User: The target is a STAS domain protein from Methanoregulaceae, possibly one domain of a longer chain, and the binder is a nanobody.

Target sequence: MSTILQVVEERRGVVPVLFLKGRMDATTSPEAEAHINRLIDAGEHQLVVDLSGLEYISSAGLRVLLAGLKRLKQCGGTMKLSALGPEIRKVFDIAGFNRLFAIHGSLDEALGAGPAT

Starting nanobody: EVKLVESGGGLVQPGGSLRLSCAASGFTGDALLEGWYRQTPGKQRDLVADIDDDGSTRYGDSVKGRFTISRDNTKNTVYLQMNSLKPEDTAVYYCARLVETDDDFQWYWGQGTQVTVSS

Folding the sequences together gives this model.
């Protein structure tokens, strides 16, 4: 298992997308938090976090996502999660996070439309 | 030691009302989500109502407009006011609380209280 997290930022239209790859634990979660906070500080009100490459998430990682969700809600924005793998979905089911987040099966569903030409 | 204690269940006629209470004790953190679920034999546990830490509420489709969830933080108690009760509301009602602990996120459940709607 990798002990690192890669955070890849892309933009799909006006929506920033963060791809989280690897492990999101107490050691790596501050990097993801910094990326989320930077986007919110820059005035982004809509954020999609793609979890297709995420292999592991601890309670520390869950806290980062929850804190970002709360910040976005405070400015009238949204956080959507996409492409949870089976192991991450089990963690979210146990933690009750399915009730707290807007979760989509794919990035395209989270974005609500197909790609622009 | 954390504990959720339900009360207020019982037998009621169709069209009647009941008020369920869920008293929480021993919790050190605020709840992220508090609510009521119900279960009939042979079926999955279904959402009845919940309330998040911002005070936003959500209701199951079959109870919307008839049931009201509320919270009294001074008593650490969550209520479910159930009006216009129907036989299909007959179930065991569980109080639940989602809490951020030091180590993880944890659901806590009460023991359940029976609600029976019957003439």
């Amino acid at each position: 298992m990798s002990t690192i997290l890669q955070v890849v930022e892309e933009r799909r239209g006006v929506v920033p997308v963060l791809f989280l790859k690897g492990r999101m634990d107490a050691t790596t979660s501050p990097e993801a938090e910094a990326h989320i906070n930077r986007l919110i500080d820059a005035g982004e009100h809509q954020l999609v976090v793609d979890l297709s490459g995420l292999e592991y998430i601890s309670s520390a990682g869950l806290r980062v996502l929850l804190a970002g969700l709360k910040r976005l809600k405070q400015c009238g924005g949204t956080m959507k999660l996409s492409a949870l793998g089976p192991e991450i979905r089990k963690v979210f089911d146990i933690a009750g996070f399915n009730r707290l987040f807007a979760i989509h099966g794919s990035l395209d569903e989270a974005l609500g439309a197909g790609p622009a030409t | 030691e954390v504990k959720l204690v339900e009360s207020g269940g019982g037998l009621v006629q169709p069209g009647g009302s009941l008020r369920l209470s869920c008293a929480a004790s021993g919790f050190t953190g605020d709840a992220l989500l508090e609510g009521w679920y119900r279960q009939t034999p042979g079926k999955q546990r279904d959402l009845v109502a919940d309330i998040d830490d911002d005070g936003s509420t959500r209701y199951g489709d079959s109870v919307k407009g008839r049931f009201t969830i509320s919270r009294d933080n001074t008593k650490n108690t969550v209520y479910l006011q159930m009006n216009s009760l129907k036989p299909e509301d007959t179930a065991v009602y569980y109080c639940a609380r989602l809490v951020e602990t030091d180590d993880d996120f944890q659901w806590y459940w009460g023991q359940g209280t029976q609600v029976t709607v019957s003439s």

What is the site like?

Reply: It is mostly helical. The target's L62, L66, L69, F97 and L100 offer nonpolar surface, while its R63, K70, K73 and R99 carry positive charge. Numbering runs sequentially along each chain, with no antibody scheme. All structures and binding effects here are computed predictions, not experimental observations.

User: What does the swap L98V do in the first round?

Reply: The binder's L98, in CDR3, only grazes target A95 and G96. The variant ranks lower than the starting design, which remains the incumbent, the best so far. It has no reliable modelled pose. Leucine's light contacts do not explain this, though the shorter, branched valine may support the loop less well.

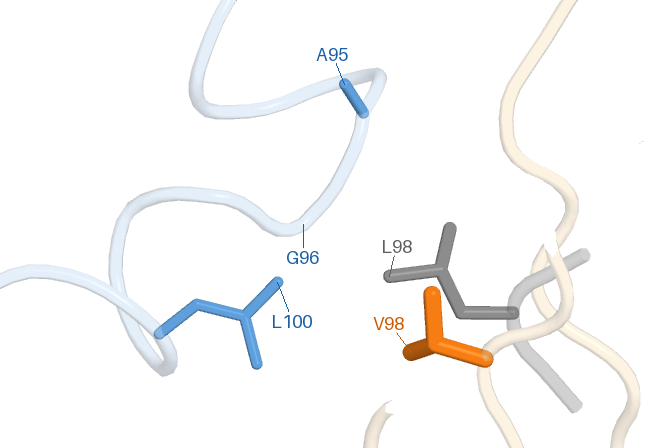
L98V near target A95, G96 and L100, with the old side chain gray, the new one orange and target residues blue. Throughout, dashed lines are the polar contacts of just the one model drawn; the text follows the consensus of the predictions, so the two can differ.

User: What about T101Q+W107L?

Reply: In CDR3, T101 makes a backbone hydrogen bond to target R63, and W107 brushes target I94, A95 and G96. The pair is predicted to be neutral and is not kept. Q101 has no consistent contact, and L107 grazes target R99. The binder's D50 loses its salt bridge to that arginine, but its Y37 and R58 make new contacts there, and its L98 meets target L100. Gains and losses may cancel.

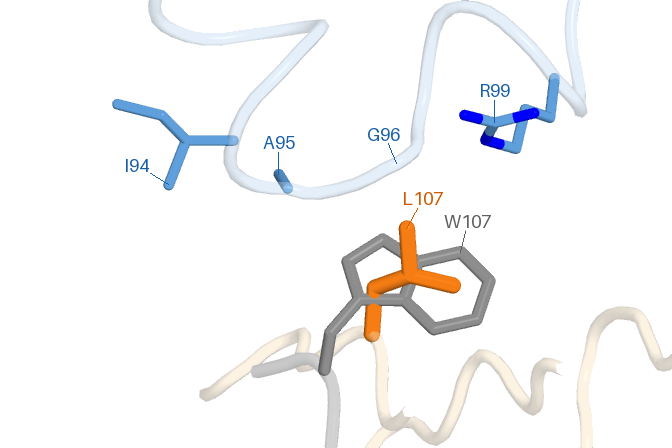
W107L beside target I94, A95, G96 and R99.

User: And D102W?

Reply: The binder's D102, also in CDR3, hydrogen-bonds through its backbone to target R63. Tryptophan is predicted to be tolerated, leaving the incumbent in place. W102 merely skims that arginine, which suggests that neither the bond nor the acidic side chain is essential.

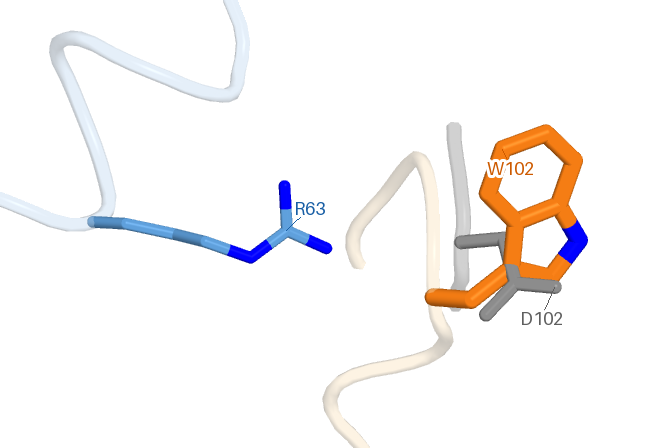
D102W next to target R63.

User: How does V99I+E100F fare?

Reply: In CDR3, V99 has no persistent target contact, while E100 lies against target R63 and forms a salt bridge with it. This pair is predicted to be deleterious and is dropped. No dependable pose emerges. Losing the charge pair is a plausible cause, but the two swaps are not separated.

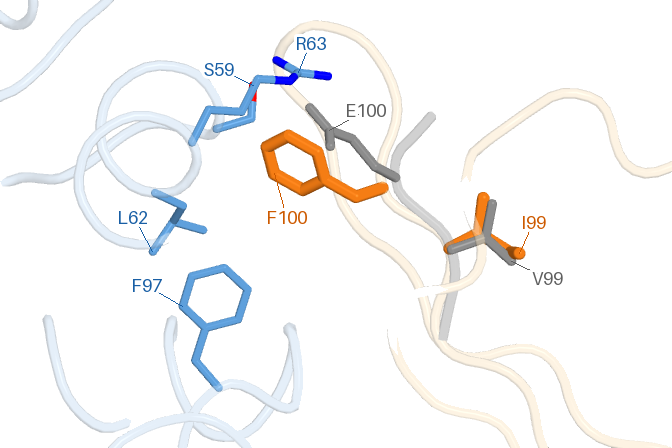
V99I+E100F laid onto the earlier pose, with target S59, L62, R63 and F97.

User: What happens with D50N?

Reply: D50, in the binder's CDR2, forms a salt bridge with target R99. The variant ranks far lower than the incumbent and cannot be placed on the target with confidence. Asparagine keeps roughly the size of aspartate but lacks its charge, so this lone swap points to the negative charge as what matters.

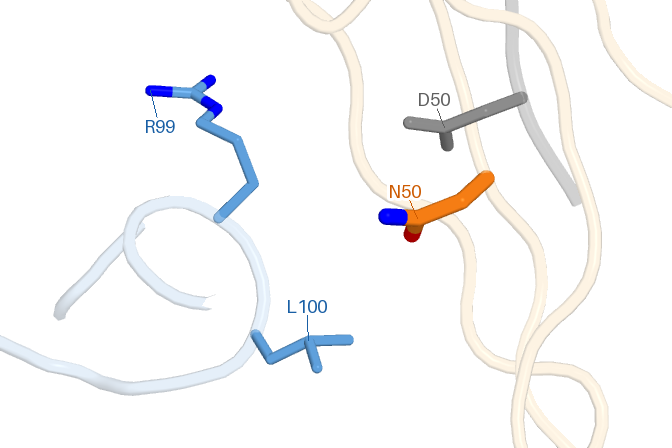
D50N beside target R99 and L100.

User: What does D102Y do?

Reply: The incumbent still has D102, with its backbone bond to target R63. Tyrosine is predicted to be neutral and is not adopted. The bond survives, the binder's L33 reaches target L100, and its Y37 and R58 gain hydrogen bonds to target R99, without evident benefit. A contact made through the backbone probably leaves this side chain free to vary.

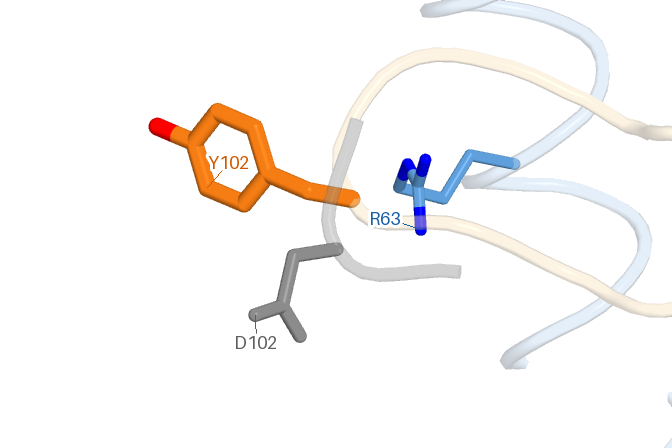
D102Y near target R63, with the old binder laid onto the new pose.

User: How about D104Q+F105W?

Reply: In CDR3, D104 lightly touches target S59 and R63, while F105 nestles among target L62, R63, L66 and F97. The combination is predicted to be severely damaging and is discarded. It yields no trustworthy pose. Tryptophan may be too large for the space phenylalanine fills, although the lost charge at binder position 104 could contribute.

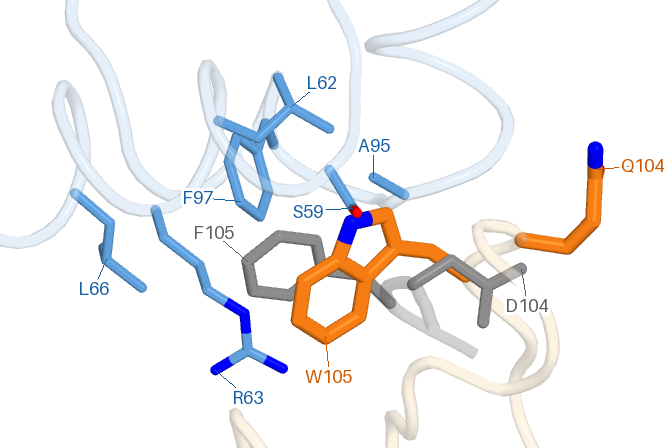
D104Q+F105W with target S59, L62, R63, L66, A95 and F97.

User: What comes of D52I+D102E?

Reply: D52, in CDR2, has no stable target contact, and D102 has its backbone bond to target R63. The pair is predicted to be beneficial, and both swaps enter the incumbent. I52 rests against target R99 and L100, while E102 keeps the backbone bond. The binder's D50 also gains packing against target R99, and its L98 against target A95. Added nonpolar contact is a possible reason, but neither swap is tested alone.

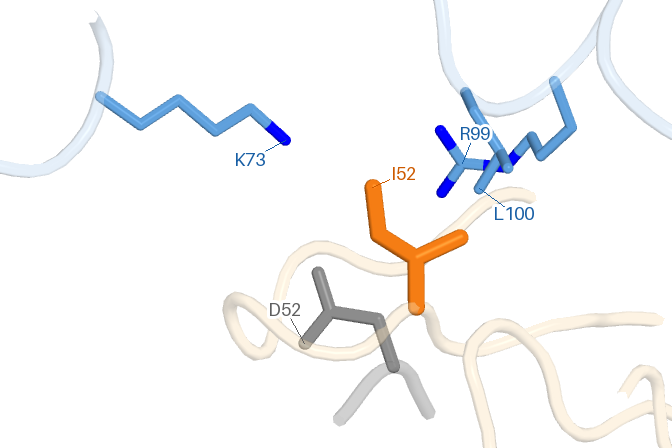
D52I near target K73, R99 and L100.

User: And L33I on that design?

Reply: L33, in CDR1, leans on target R99. Isoleucine ranks higher and is carried forward. I33 keeps that contact and adds target G96 and L100. The two side chains are the same size, so branching closer to the backbone probably fits this surface better.

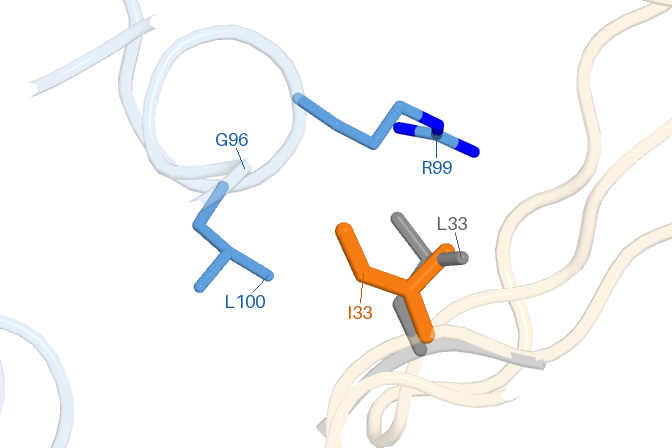
L33I beside target G96, R99 and L100.

User: What does the round with D53W+D54N show?

Reply: In CDR2, D53 skims target K70 and K73, and D54 forms a salt bridge with that same K73. Together the swaps are predicted to be advantageous, giving a new incumbent. W53 lies across target L69, K70 and K73, N54 has no lasting contact, and the binder's W107 loses packing against target G96. Lysines have long hydrocarbon stems, so covering them and a leucine with a broad ring may outweigh the lost salt bridge. The credit still belongs to the pair.

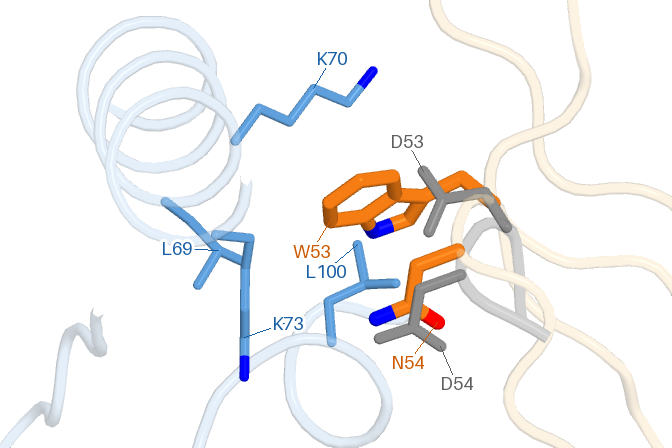
D53W+D54N with target L69, K70, K73 and L100.

User: How does I52W+R58D compare?

Reply: The binder's I52 sits against target R99 and L100. Its R58, also in CDR2, touches target R99 despite their like charges. The variant ranks far lower, so the incumbent stands. The nanobody adopts a different pose, with W52 on target L66 and K70, and D58 forming salt bridges to target K70 and K73. Tryptophan may not fit the original arrangement, or the new acid may favor the lysines. New salt bridges need not mean a better design.

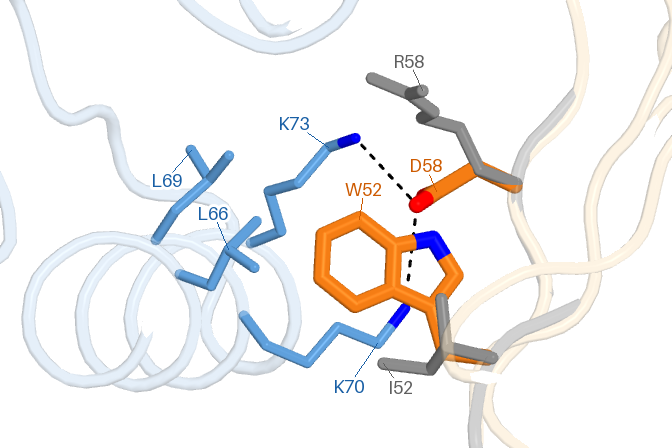
I52W+R58D with target L66, L69, K70 and K73, the old binder laid onto the new pose.

User: And I52W+T101D?

Reply: I52 again starts against target R99 and L100, and T101 has its backbone bond to target R63. This pair is predicted to be strongly deleterious and is set aside, with no convincing pose. Both variants containing W52 fare badly, which suggests too much bulk there, though each carries a second swap.

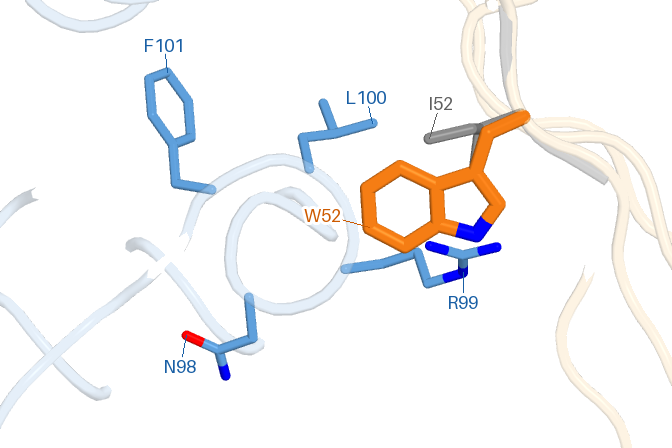
I52W laid onto the earlier pose, with target N98, R99, L100 and F101.

User: What about W53S+E100F?

Reply: The binder's W53 covers target L69, K70 and K73, and its E100 pairs with target R63. These swaps are predicted to be highly damaging and are not retained. The pose is too uncertain for new contacts to be read. Serine offers little packing surface and phenylalanine cannot form a salt bridge, so two separate contacts may be weakened at once.

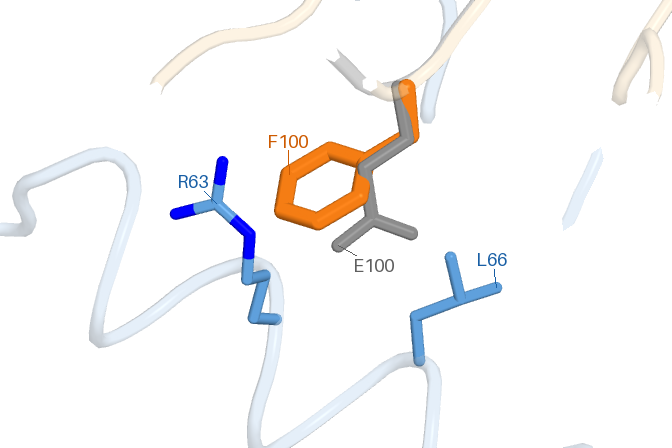
E100F laid onto the earlier pose, with target R63 and L66.

User: What is the effect of D103R+F105E?

Reply: In CDR3, D103 makes a backbone hydrogen bond to target S59, and F105 contacts target S59, L62, R63, L66 and F97. The design ranks far lower than the incumbent, and no credible pose is found. Glutamate would put a charge into a largely nonpolar patch, while arginine would add positive charge near target R63. Either could be responsible.

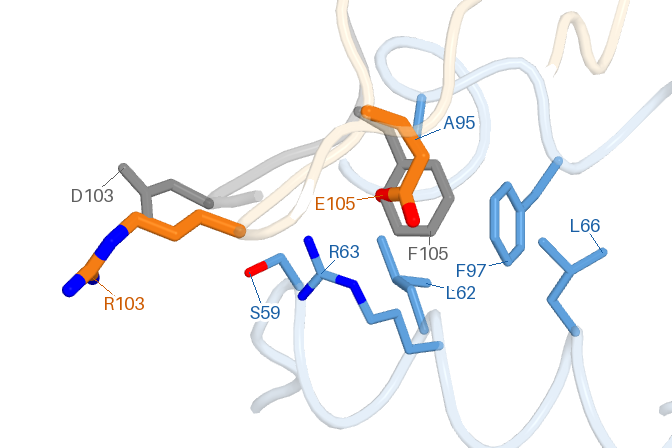
D103R+F105E laid onto the earlier pose, with target S59, L62, R63, L66, A95 and F97.

User: How does L32I+D104N do?

Reply: L32, in CDR1, rests on target L66, and D104 grazes target S59 and R63. The pair is predicted to be tolerated but does not replace the incumbent. I32 touches target L66 and L100, N104 keeps the same light contacts, and the binder's W53 trades target K73 for L66. These conservative swaps seem to redistribute packing without improving it.

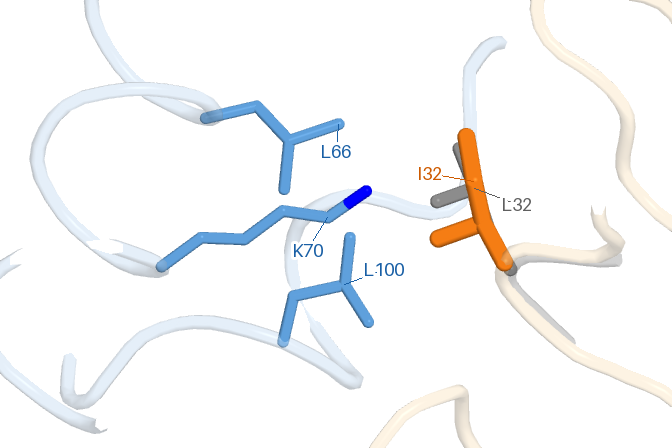
L32I near target L66, K70 and L100.

User: And I52D+E102D?

Reply: These swaps restore two starting residues, replacing I52, which contacts target R99 and L100, and E102, with its backbone bond to target R63. The reversal is predicted to be neutral, so the incumbent stays. D102 keeps the bond, and D52 now lies against target R99 and forms a salt bridge it lacked at the start. The intervening swaps at binder positions 33, 53 and 54 may let aspartate sit differently, so an earlier advantage can depend on its surroundings.

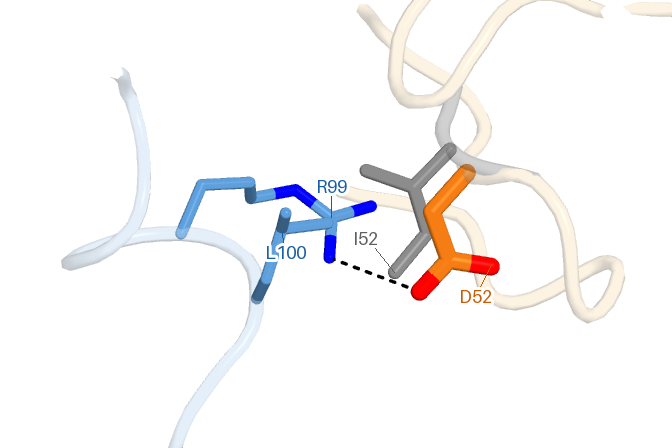
I52D beside target R99 and L100.

User: Which design is best overall?

Reply: It is the incumbent carrying L33I+D52I+D53W+D54N+D102E. It ranks far higher than the start, and its interface is predicted with moderate confidence.

Final nanobody: EVKLVESGGGLVQPGGSLRLSCAASGFTGDALIEGWYRQTPGKQRDLVADIIWNGSTRYGDSVKGRFTISRDNTKNTVYLQMNSLKPEDTAVYYCARLVETEDDFQWYWGQGTQVTVSS

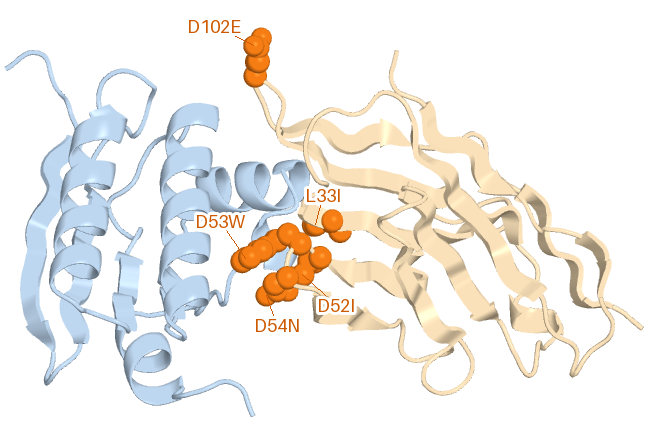
The whole final complex, with the target pale blue, the binder pale orange and side chains that differ from the start as orange spheres.

User: What does this target want from a binder?

Reply: The predictions favor acids facing the target's two arginines: binder D50 against target R99, and binder E100 against target R63. The evidence is clearest for D50, which is changed alone. Around these, they favor fitted nonpolar side chains: binder F105 on target L62, L66 and F97, binder I33 on target G96, R99 and L100, and binder W53, introduced with N54, across target L69, K70 and K73.

Binder position 52 accepts isoleucine or aspartate in the final setting. Positions 101 to 103 contribute backbone hydrogen bonds, and 102 accepts both acidic and aromatic side chains.

The predictions disfavor neutralizing the binder's D50 or shortening its L98 to valine. With less certainty, because the swaps come in pairs, they also argue against tryptophan at binder position 52, phenylalanine at 100, and tryptophan or glutamate at 105.